# Mutating a nanobody against a MarR family regulator

A leucine at the very end of a helix marks this site on a MarR family transcriptional regulator from Gammaproteobacteria, with glutamates and other hydrophobic side chains around it. The binder was a nanobody, and both chains are numbered sequentially. All structures and binding outcomes here were computed, and none has been measured.

Target: MTDISAIETIRLLAHAVKKRLALQLEVEALGLVPMQVRLMKIIHRRSPCTALDIASFMQRDKAQITRLISGLLEQGLIEKHPNPKDKRSHFLLLTPEGDRIQESLSKLIGQAEQSMLEGIAKKDMQSFFTVTQKMLKNLEKDQ

Starting nanobody: QVQLVESGGGLVQPGRSLRLSCAASGYTISNKVMAWYRQAPGKQRELVASISGVGRARYADSVKGRFTISRDNGKNTVYLQMNSLKPEDTAVYYCNVALGEYWGQGTQVTVSS

Predicted structure:
Amino acid sequence: MTDISAIETIRLLAHAVKKRLALQLEVEALGLVPMQVRLMKIIHRRSPCTALDIASFMQRDKAQITRLISGLLEQGLIEKHPNPKDKRSHFLLLTPEGDRIQESLSKLIGQAEQSMLEGIAKKDMQSFFTVTQKMLKNLEKDQ
Amino acid sequence: QVQLVESGGGLVQPGRSLRLSCAASGYTISNKVMAWYRQAPGKQRELVASISGVGRARYADSVKGRFTISRDNGKNTVYLQMNSLKPEDTAVYYCNVALGEYWGQGTQVTVSS
């Protein structure tokens, strides 16, 4: 076993999760990247929201979020609705097909998570969540 | 009941064309992301082409420029026009809605001299 590094372990785990999800043939047909999947979940949970709201929630720059949104629009997975308070912005909503796909992707992600957590006690998972939340807070101190 | 029925396969010589059809019943394909997949013997099923609900097509590199996916929502049907067929295109071809649960039996395409 090599040295245990928190950063290296996080990178390896994230890569394994991404690889597992990328092997799903039906996800490939969508041509979606993981950040677009997260974006659809945010739209589902926090509708109505604007591109600026999403950029804030995801802590990403608006230009990056706008490019991801364009891809979802081209797929017919989201649609724009007028924002009566600011005609230069639009609310984003999932289309009916976007809802179906978001629900199906959530199921696949849940199955991958169930597989990843197999054989891990609830106590260990509680410790994991506590430790990772503290790690996040530590990194935010330098912001 | 949802059914997706593929047809139009056959045995053809290299360089020829085939047009596959995927007729849907019990399910409306308009606004759906639809895709064609293929599986050769002993190989994993692979994506061939997809078409979004708004009509944007995507292709695997191996078929780009030779195959064309299209849809006719009035007929509730998706097509795959396959031109300049090669022996490596030999496979069972399937259509499905993206992230769909239902797989038909597919249609066999055999490209052989």
């Amino acid at each position: 076993m090599t040295d245990i590094s928190a950063i290296e372990t996080i990178r390896l785990l994230a890569h394994a999760v991404k690889k597992r999800l990328a092997l799903q043939l039906e996800v490939e047909a969508l041509g979606l990247v993981p950040m677009q999947v997260r974006l659809m979940k945010i739209i589902h949970r926090r509708s109505p929201c604007t591109a600026l709201d999403i950029a804030s929630f995801m802590q990403r720059d608006k230009a990056q979020i706008t490019r991801l949104i364009s891809g979802l629009l081209e797929q017919g997975l989201i649609e724009k609705h007028p924002n009566p308070k600011d005609k230069r912005s639009h609310f984003l909503l999932l289309t009916p097909e976007g809802d179906r796909i978001q629900e199906s992707l959530s199921k696949l992600i849940g199955q991958a998570e169930q597989s990843m957590l197999e054989g891990i006690a609830k106590k260990d998972m509680q410790s994991f969540f506590t430790v990772t939340q503290k790690m996040l807070k530590n990194l935010e101190k330098d912001q | 009941q949802v059914q997706l029925v593929e047809s139009g396969g056959g045995l053809v010589q290299p360089g020829r064309s085939l047009r596959l059809s995927c007729a849907a019943s019990g399910y409306t394909i308009s606004n759906k992301v639809m895709a064609w997949y293929r599986q050769a013997p002993g190989k994993q099923r692979e994506l061939v082409a997809s078409i979004s609900g708004v009509g944007r097509a995507r292709y695997a590199d191996s078929v780009k420029g030779r195959f064309t996916i299209s849809r006719d929502n009035g007929k509730n049907t998706v097509y795959l026009q396959m031109n300049s067929l090669k022996p490596e295109d030999t496979a069972v071809y399937y259509c499905n809605v993206a992230l769909g649960e239902y797989w038909g039996q597919g249609t066999q395409v055999t490209v052989s001299s």

Each mutant was made from the working design, the best one so far, and compared with it. Mutations are always in the nanobody.

## V33Y + S52A + L99F

V33 in CDR1 rested on target L30, and S52 in CDR2 hydrogen-bonded to the target's E74 backbone. L99 in CDR3 lay against target E26, I101, S104 and L105. With these mutations, binding was predicted to be far poorer. No reliable pose emerged. Losing the serine hydroxyl or adding two rings at once could have been responsible.

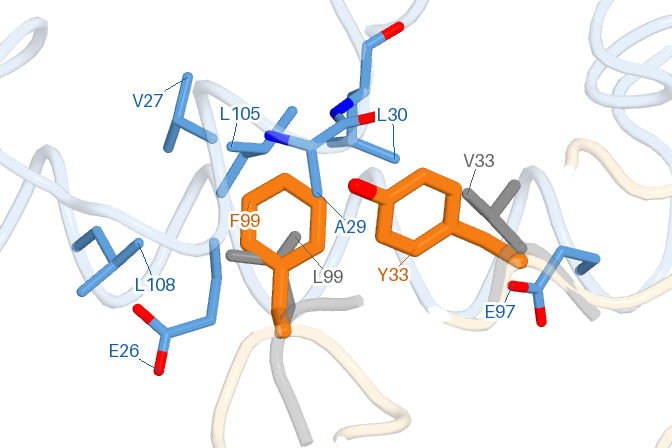
L99F and V33Y overlaid on the earlier pose near target E26, L30 and L105, with old side chains gray, new ones orange and target residues blue. These views use one predicted model apiece and draw its polar contacts as dashes; the description keeps to bonds found in a majority of the models.

## V54T + R56N + V97Q + L99N

V54 touched target E74, Q75 and G76, and R56 formed a salt bridge with E74. V97 grazed the target, while L99 covered its I101/L105 patch. In the presence of these mutations, modelled binding appeared greatly diminished. The complex could not be placed confidently, plausibly because a salt bridge and a hydrophobic anchor went together.

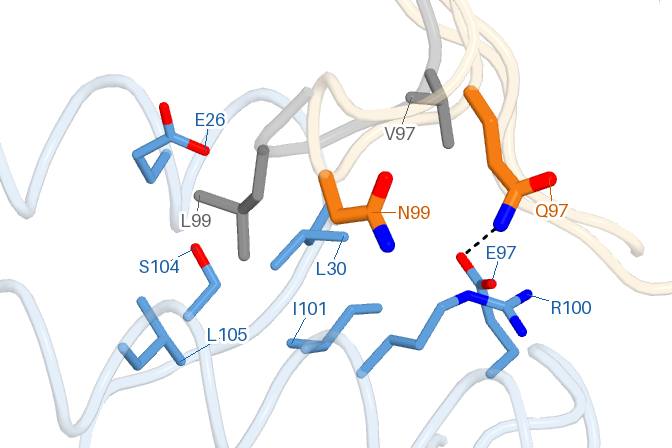
L99N and V97Q with target E26, R100, I101 and L105.

## K32E + L99M + G100D

K32 leaned on target E97, L99 sat on the hydrophobic patch, and G100 brushed target E26. This mutant's predicted affinity came out far behind the working design's, with no dependable pose. Both new carboxylates replaced residues next to target glutamates, so repulsion is a reasonable guess.

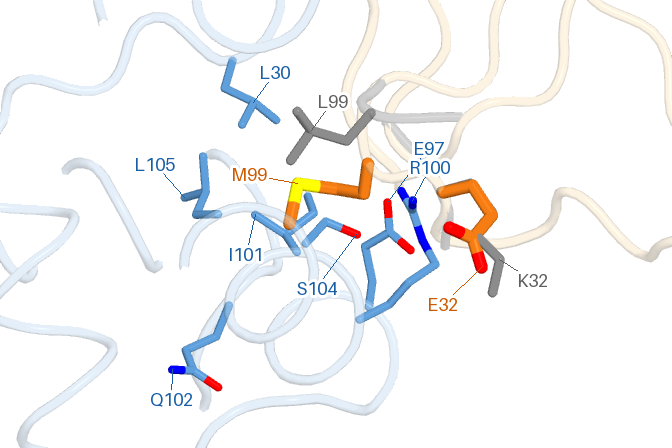
L99M and K32E laid onto the earlier pose beside target E97, I101 and L105.

## N31G + R56K + L99F

N31 hardly reached target E97, R56 paired with target E74, and L99 still occupied the patch. Once these mutations were made, the computed interaction was strengthened, and this became the working design.

K56 kept the salt bridge. F99 retained the leucine's contacts, added target L30 and made a backbone hydrogen bond to E26, although the nanobody's A98 lost touch with L30. The ring probably covered the patch more fully, but it was not tested alone. L99F was evidently tolerable in this company.

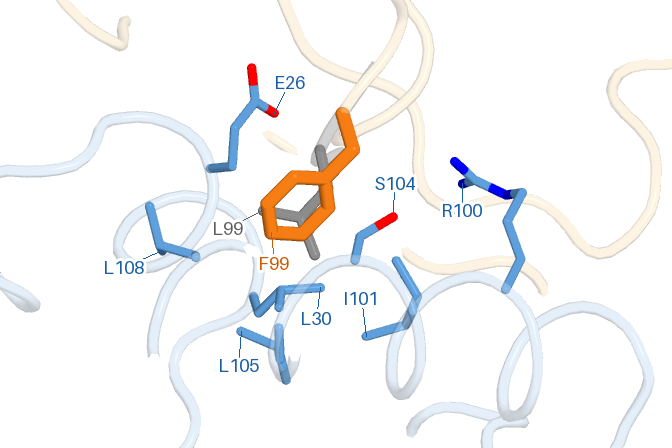
L99F among target E26, L30, I101, S104 and L105.

## S50K + S52Y + G53N

S50 hydrogen-bonded to the backbone of target A29, S52 lay against target Q75, and G53 skimmed that same glutamine. With these mutations, binding was expected to be much poorer. No convincing pose was found. All three side chains grew, which suggests that this face of CDR2 had little spare room.

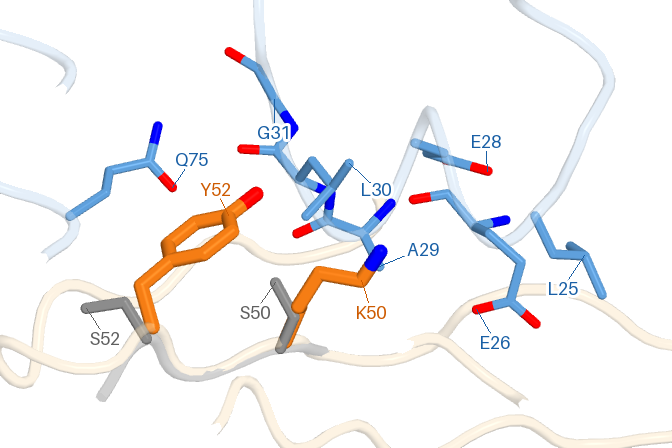
S52Y and S50K overlaid on the earlier pose near target A29 and Q75.

## K32Y + V33Y + A35V + V97Y

K32 contacted target E97 and V33 contacted target L30, while A35 and V97 were only lightly involved. In this mutant, predicted binding appeared sharply diminished.

Y32 lay on target E97 and R100, and V35 met A29. Y33 spread across target L30, Q75, L77 and I101, hydrogen-bonding to Q75. These extra contacts do not explain the loss, though removing a positive charge beside E97 may have contributed.

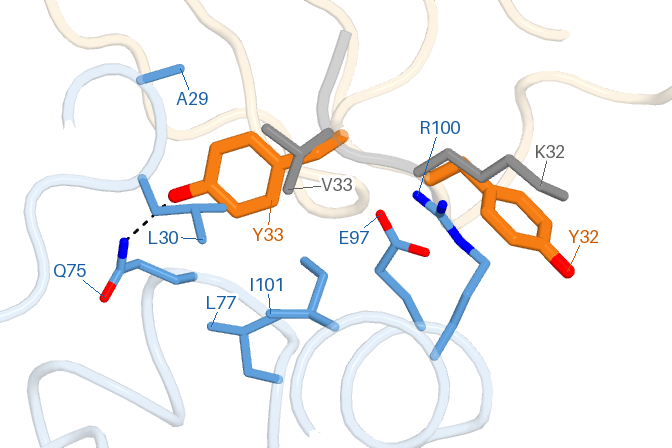
V33Y and K32Y with target L30, Q75, L77, E97 and R100.

## G31N + K32N + A98G

The nanobody's G31 grazed target E97, K32 rested on it, and A98 made a backbone hydrogen bond to target R100. The modelled affinity of this mutant fell well behind, and its pose was uncertain. Glycine can still make backbone bonds, so a floppier CDR3 or the missing lysine seemed likelier causes.

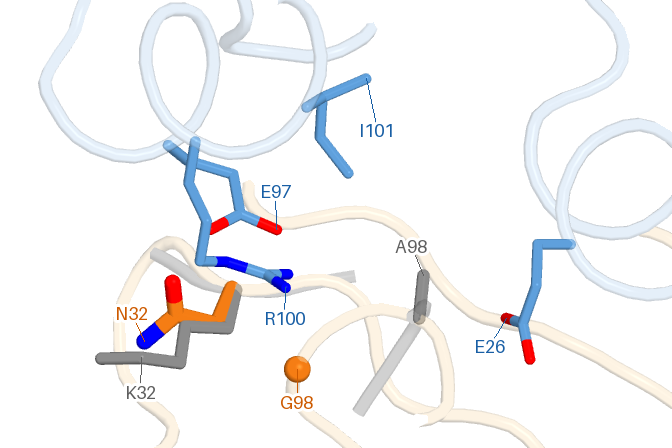
A98G and K32N laid onto the earlier pose near target E97 and R100.

## K32Y + K56R + F99L + E101P

K32 and K56 met target E97 and E74 respectively, F99 covered the hydrophobic patch, and E101 had no stable contact. Once these mutations were made, the predicted interaction was badly undermined.

R56 kept the salt bridge, and Y32 again reached target R100. L99 lacked the ring's contact with target L30, which A98 picked up, and framework R45 left target L25. Both reversions had been in the starting design, so the size of the drop cast suspicion on K32Y or E101P.

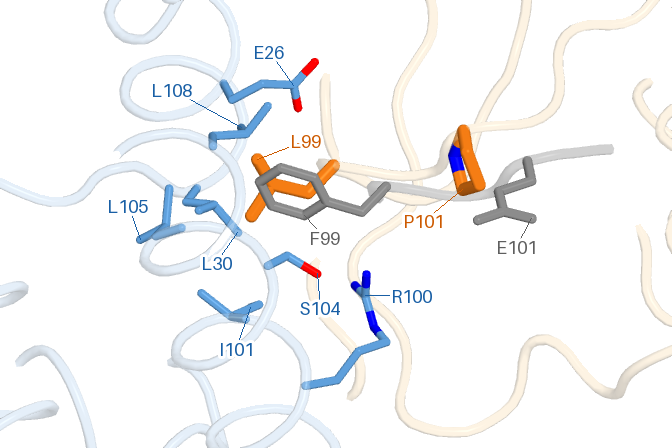
F99L and E101P with target E26, L30, I101 and L105.

## S52Y + K56G + F99N

S52 touched target Q75, K56 bridged to target E74, and F99 lay across target L30, I101 and L105. With these mutations, binding was predicted to be far poorer, and no trustworthy pose remained. Glycine cannot form a salt bridge and asparagine is a poor partner for hydrophobic side chains, so several causes were plausible.

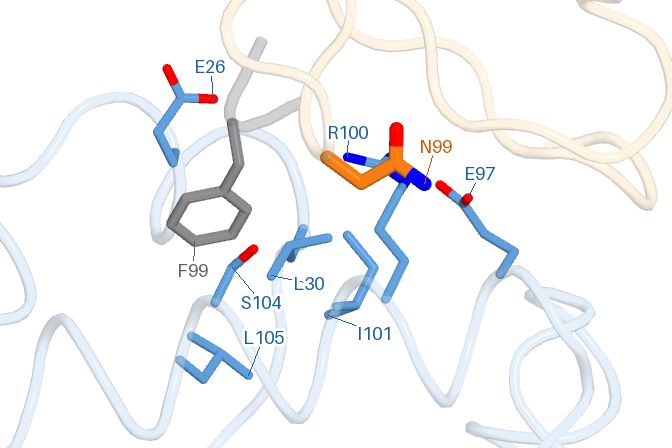
F99N overlaid on the earlier pose near target L30, I101 and L105.

## V54T

V54 sat against target E74, Q75 and G76, where a helix ends. With threonine there, modelled binding appeared enhanced, and the mutation was carried forward.

T54 touched only E74 but hydrogen-bonded to its backbone. Threonine is about the size of valine, and its hydroxyl can satisfy the free carbonyls typical of a helix end, which probably explains the gain. The earlier loss involving V54T therefore more likely came from the accompanying mutations.

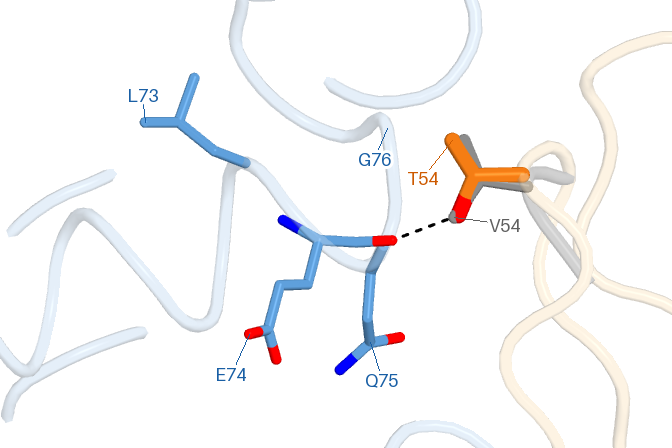
V54T beside target L73, E74, Q75 and G76.

## G31H + K32R + A98L + F99L

The nanobody's G31 and K32 faced target E97, A98 bonded through its backbone to target R100, and F99 filled the patch. The predicted affinity of this mutant came out far behind.

R32 gained a salt bridge to E97 but sat close to the like charge of R100. L98 reached target E26, A29 and L30, while L99 gave up L30 and R45 again left L25. Repulsion, crowding at 98 or the missing ring may have outweighed the new contacts.

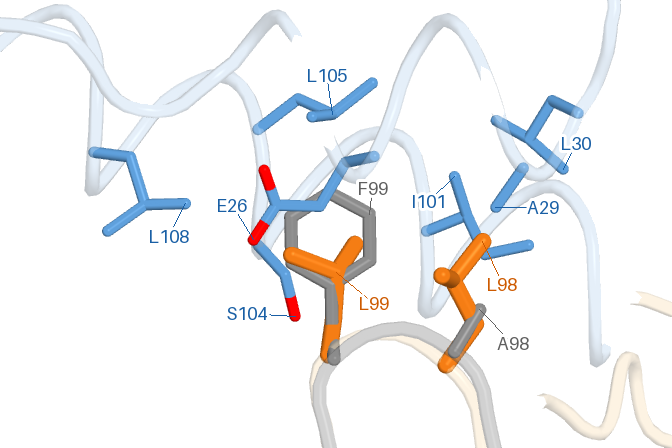
F99L and A98L with target E26, A29, L30 and I101.

## T28D + V33Y + A98V + E101P

T28 and E101 had no lasting target contacts. V33 lay on target L30, and A98 held its backbone bond to target R100. Once these mutations were made, the computed interaction was strengthened, giving a new working design.

Y33 kept L30 and the backbone bond to E97, reached target L77 and hydrogen-bonded to Q75. V98 settled against target E26, A29 and L30, while F99 traded L30 for L108. D28 and P101 made no steady contacts. Better filling around L30 was the likely benefit, although no mutation was isolated. V33Y and E101P had both appeared in losing mutants, so neither was harmful in every setting.

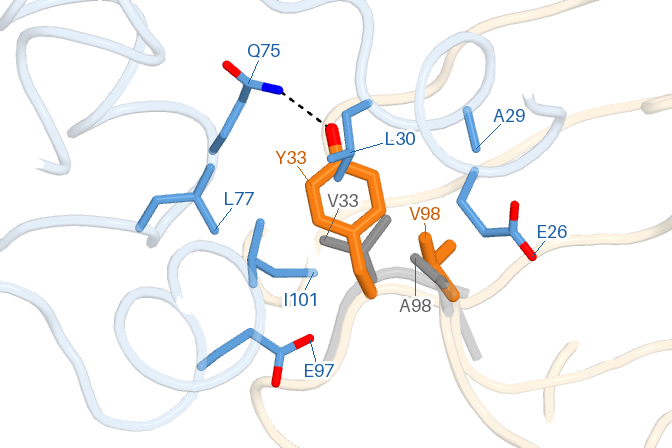
V33Y and A98V with target A29, L30, Q75 and L77.

## V98M

V98 nestled against target E26, A29 and L30. With methionine in its place, binding was expected to be much poorer, so valine stayed.

M98 touched the same residues, and Y33 and F99 even gained contacts. However, S50 no longer packed against target A29, and R58 lost its hydrogen bond to the target's E28 backbone. The longer side chain may have nudged the nanobody off its seat.

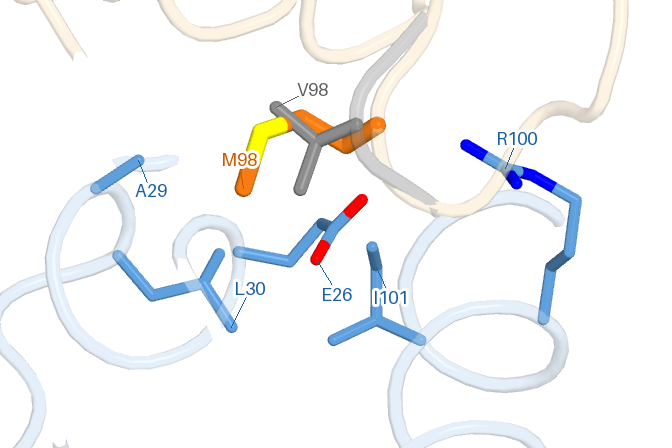
V98M beside target E26, A29 and L30.

## G31L + K32I + S52H + G53D

The nanobody's G31 and K32 lay by target E97, and S52 and G53 by target Q75. In the presence of these mutations, predicted binding appeared greatly diminished, with no credible pose. Possible reasons included the lost lysine, extra bulk in CDR2 and a new acid near target E74.

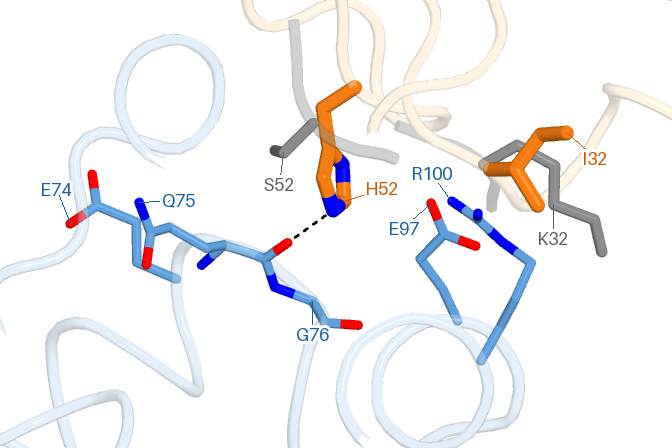
S52H and K32I with target E74, Q75 and E97.

## K32H + V97L + F99Y

K32 rested on target E97, V97 just brushed target R100, and F99 spanned target E26, I101, S104, L105 and L108. This mutant's modelled affinity came out far behind, and it could not be positioned reliably. A hydroxyl may have been unwelcome on the hydrophobic patch, and histidine would carry little of the lysine's charge.

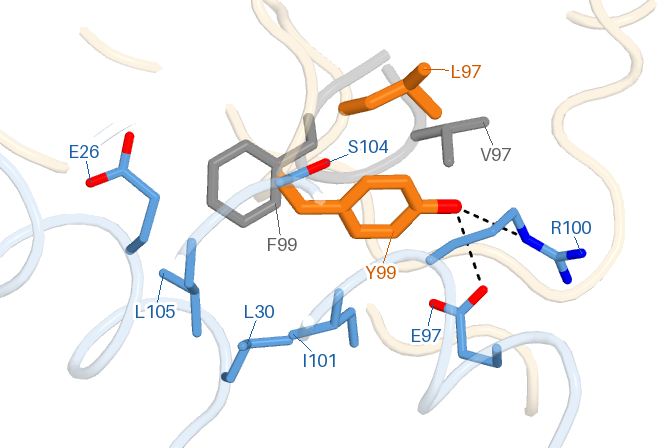
F99Y and V97L with target E26, R100, I101 and L105.

## What this target wants

The best design carried T28D + N31G + V33Y + V54T + R56K + A98V + L99F + E101P. It had a confidently modelled interface and was predicted to bind far better than the starting nanobody.

Final nanobody: QVQLVESGGGLVQPGRSLRLSCAASGYDISGKYMAWYRQAPGKQRELVASISGTGKARYADSVKGRFTISRDNGKNTVYLQMNSLKPEDTAVYYCNVVFGPYWGQGTQVTVSS

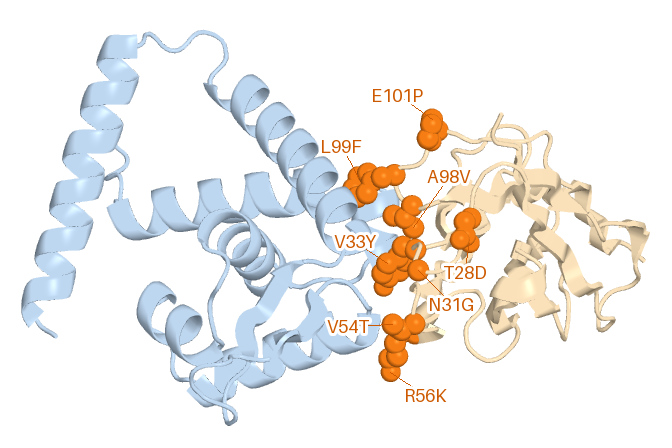
The final complex, with the target pale blue, the nanobody pale orange and side chains changed from the start as orange spheres.

The predictions favor a hydrophobic center around target L30, I101, L105 and L108. In the nanobody, that means phenylalanine at 99, a compact valine at 98, and tyrosine at 33 reaching target Q75 and L77. Framework Y37, R45, L47 and R58 complete the surface along target L25 to G31.

At the rim, they favor small polar residues at 50, 52 and 54, with S50 and T54 bonding to the target's backbone. They also favor lysines at 32 and 56, facing target E97 and E74. Every mutant that replaced K32 lost, though always with other mutations present.

The predictions argue against long side chains at 98, polar ones at 99, bulk at 50 to 53, and acids facing the target's glutamates. Only V54T and V98M were tested alone, so the other preferences are inferences from combinations.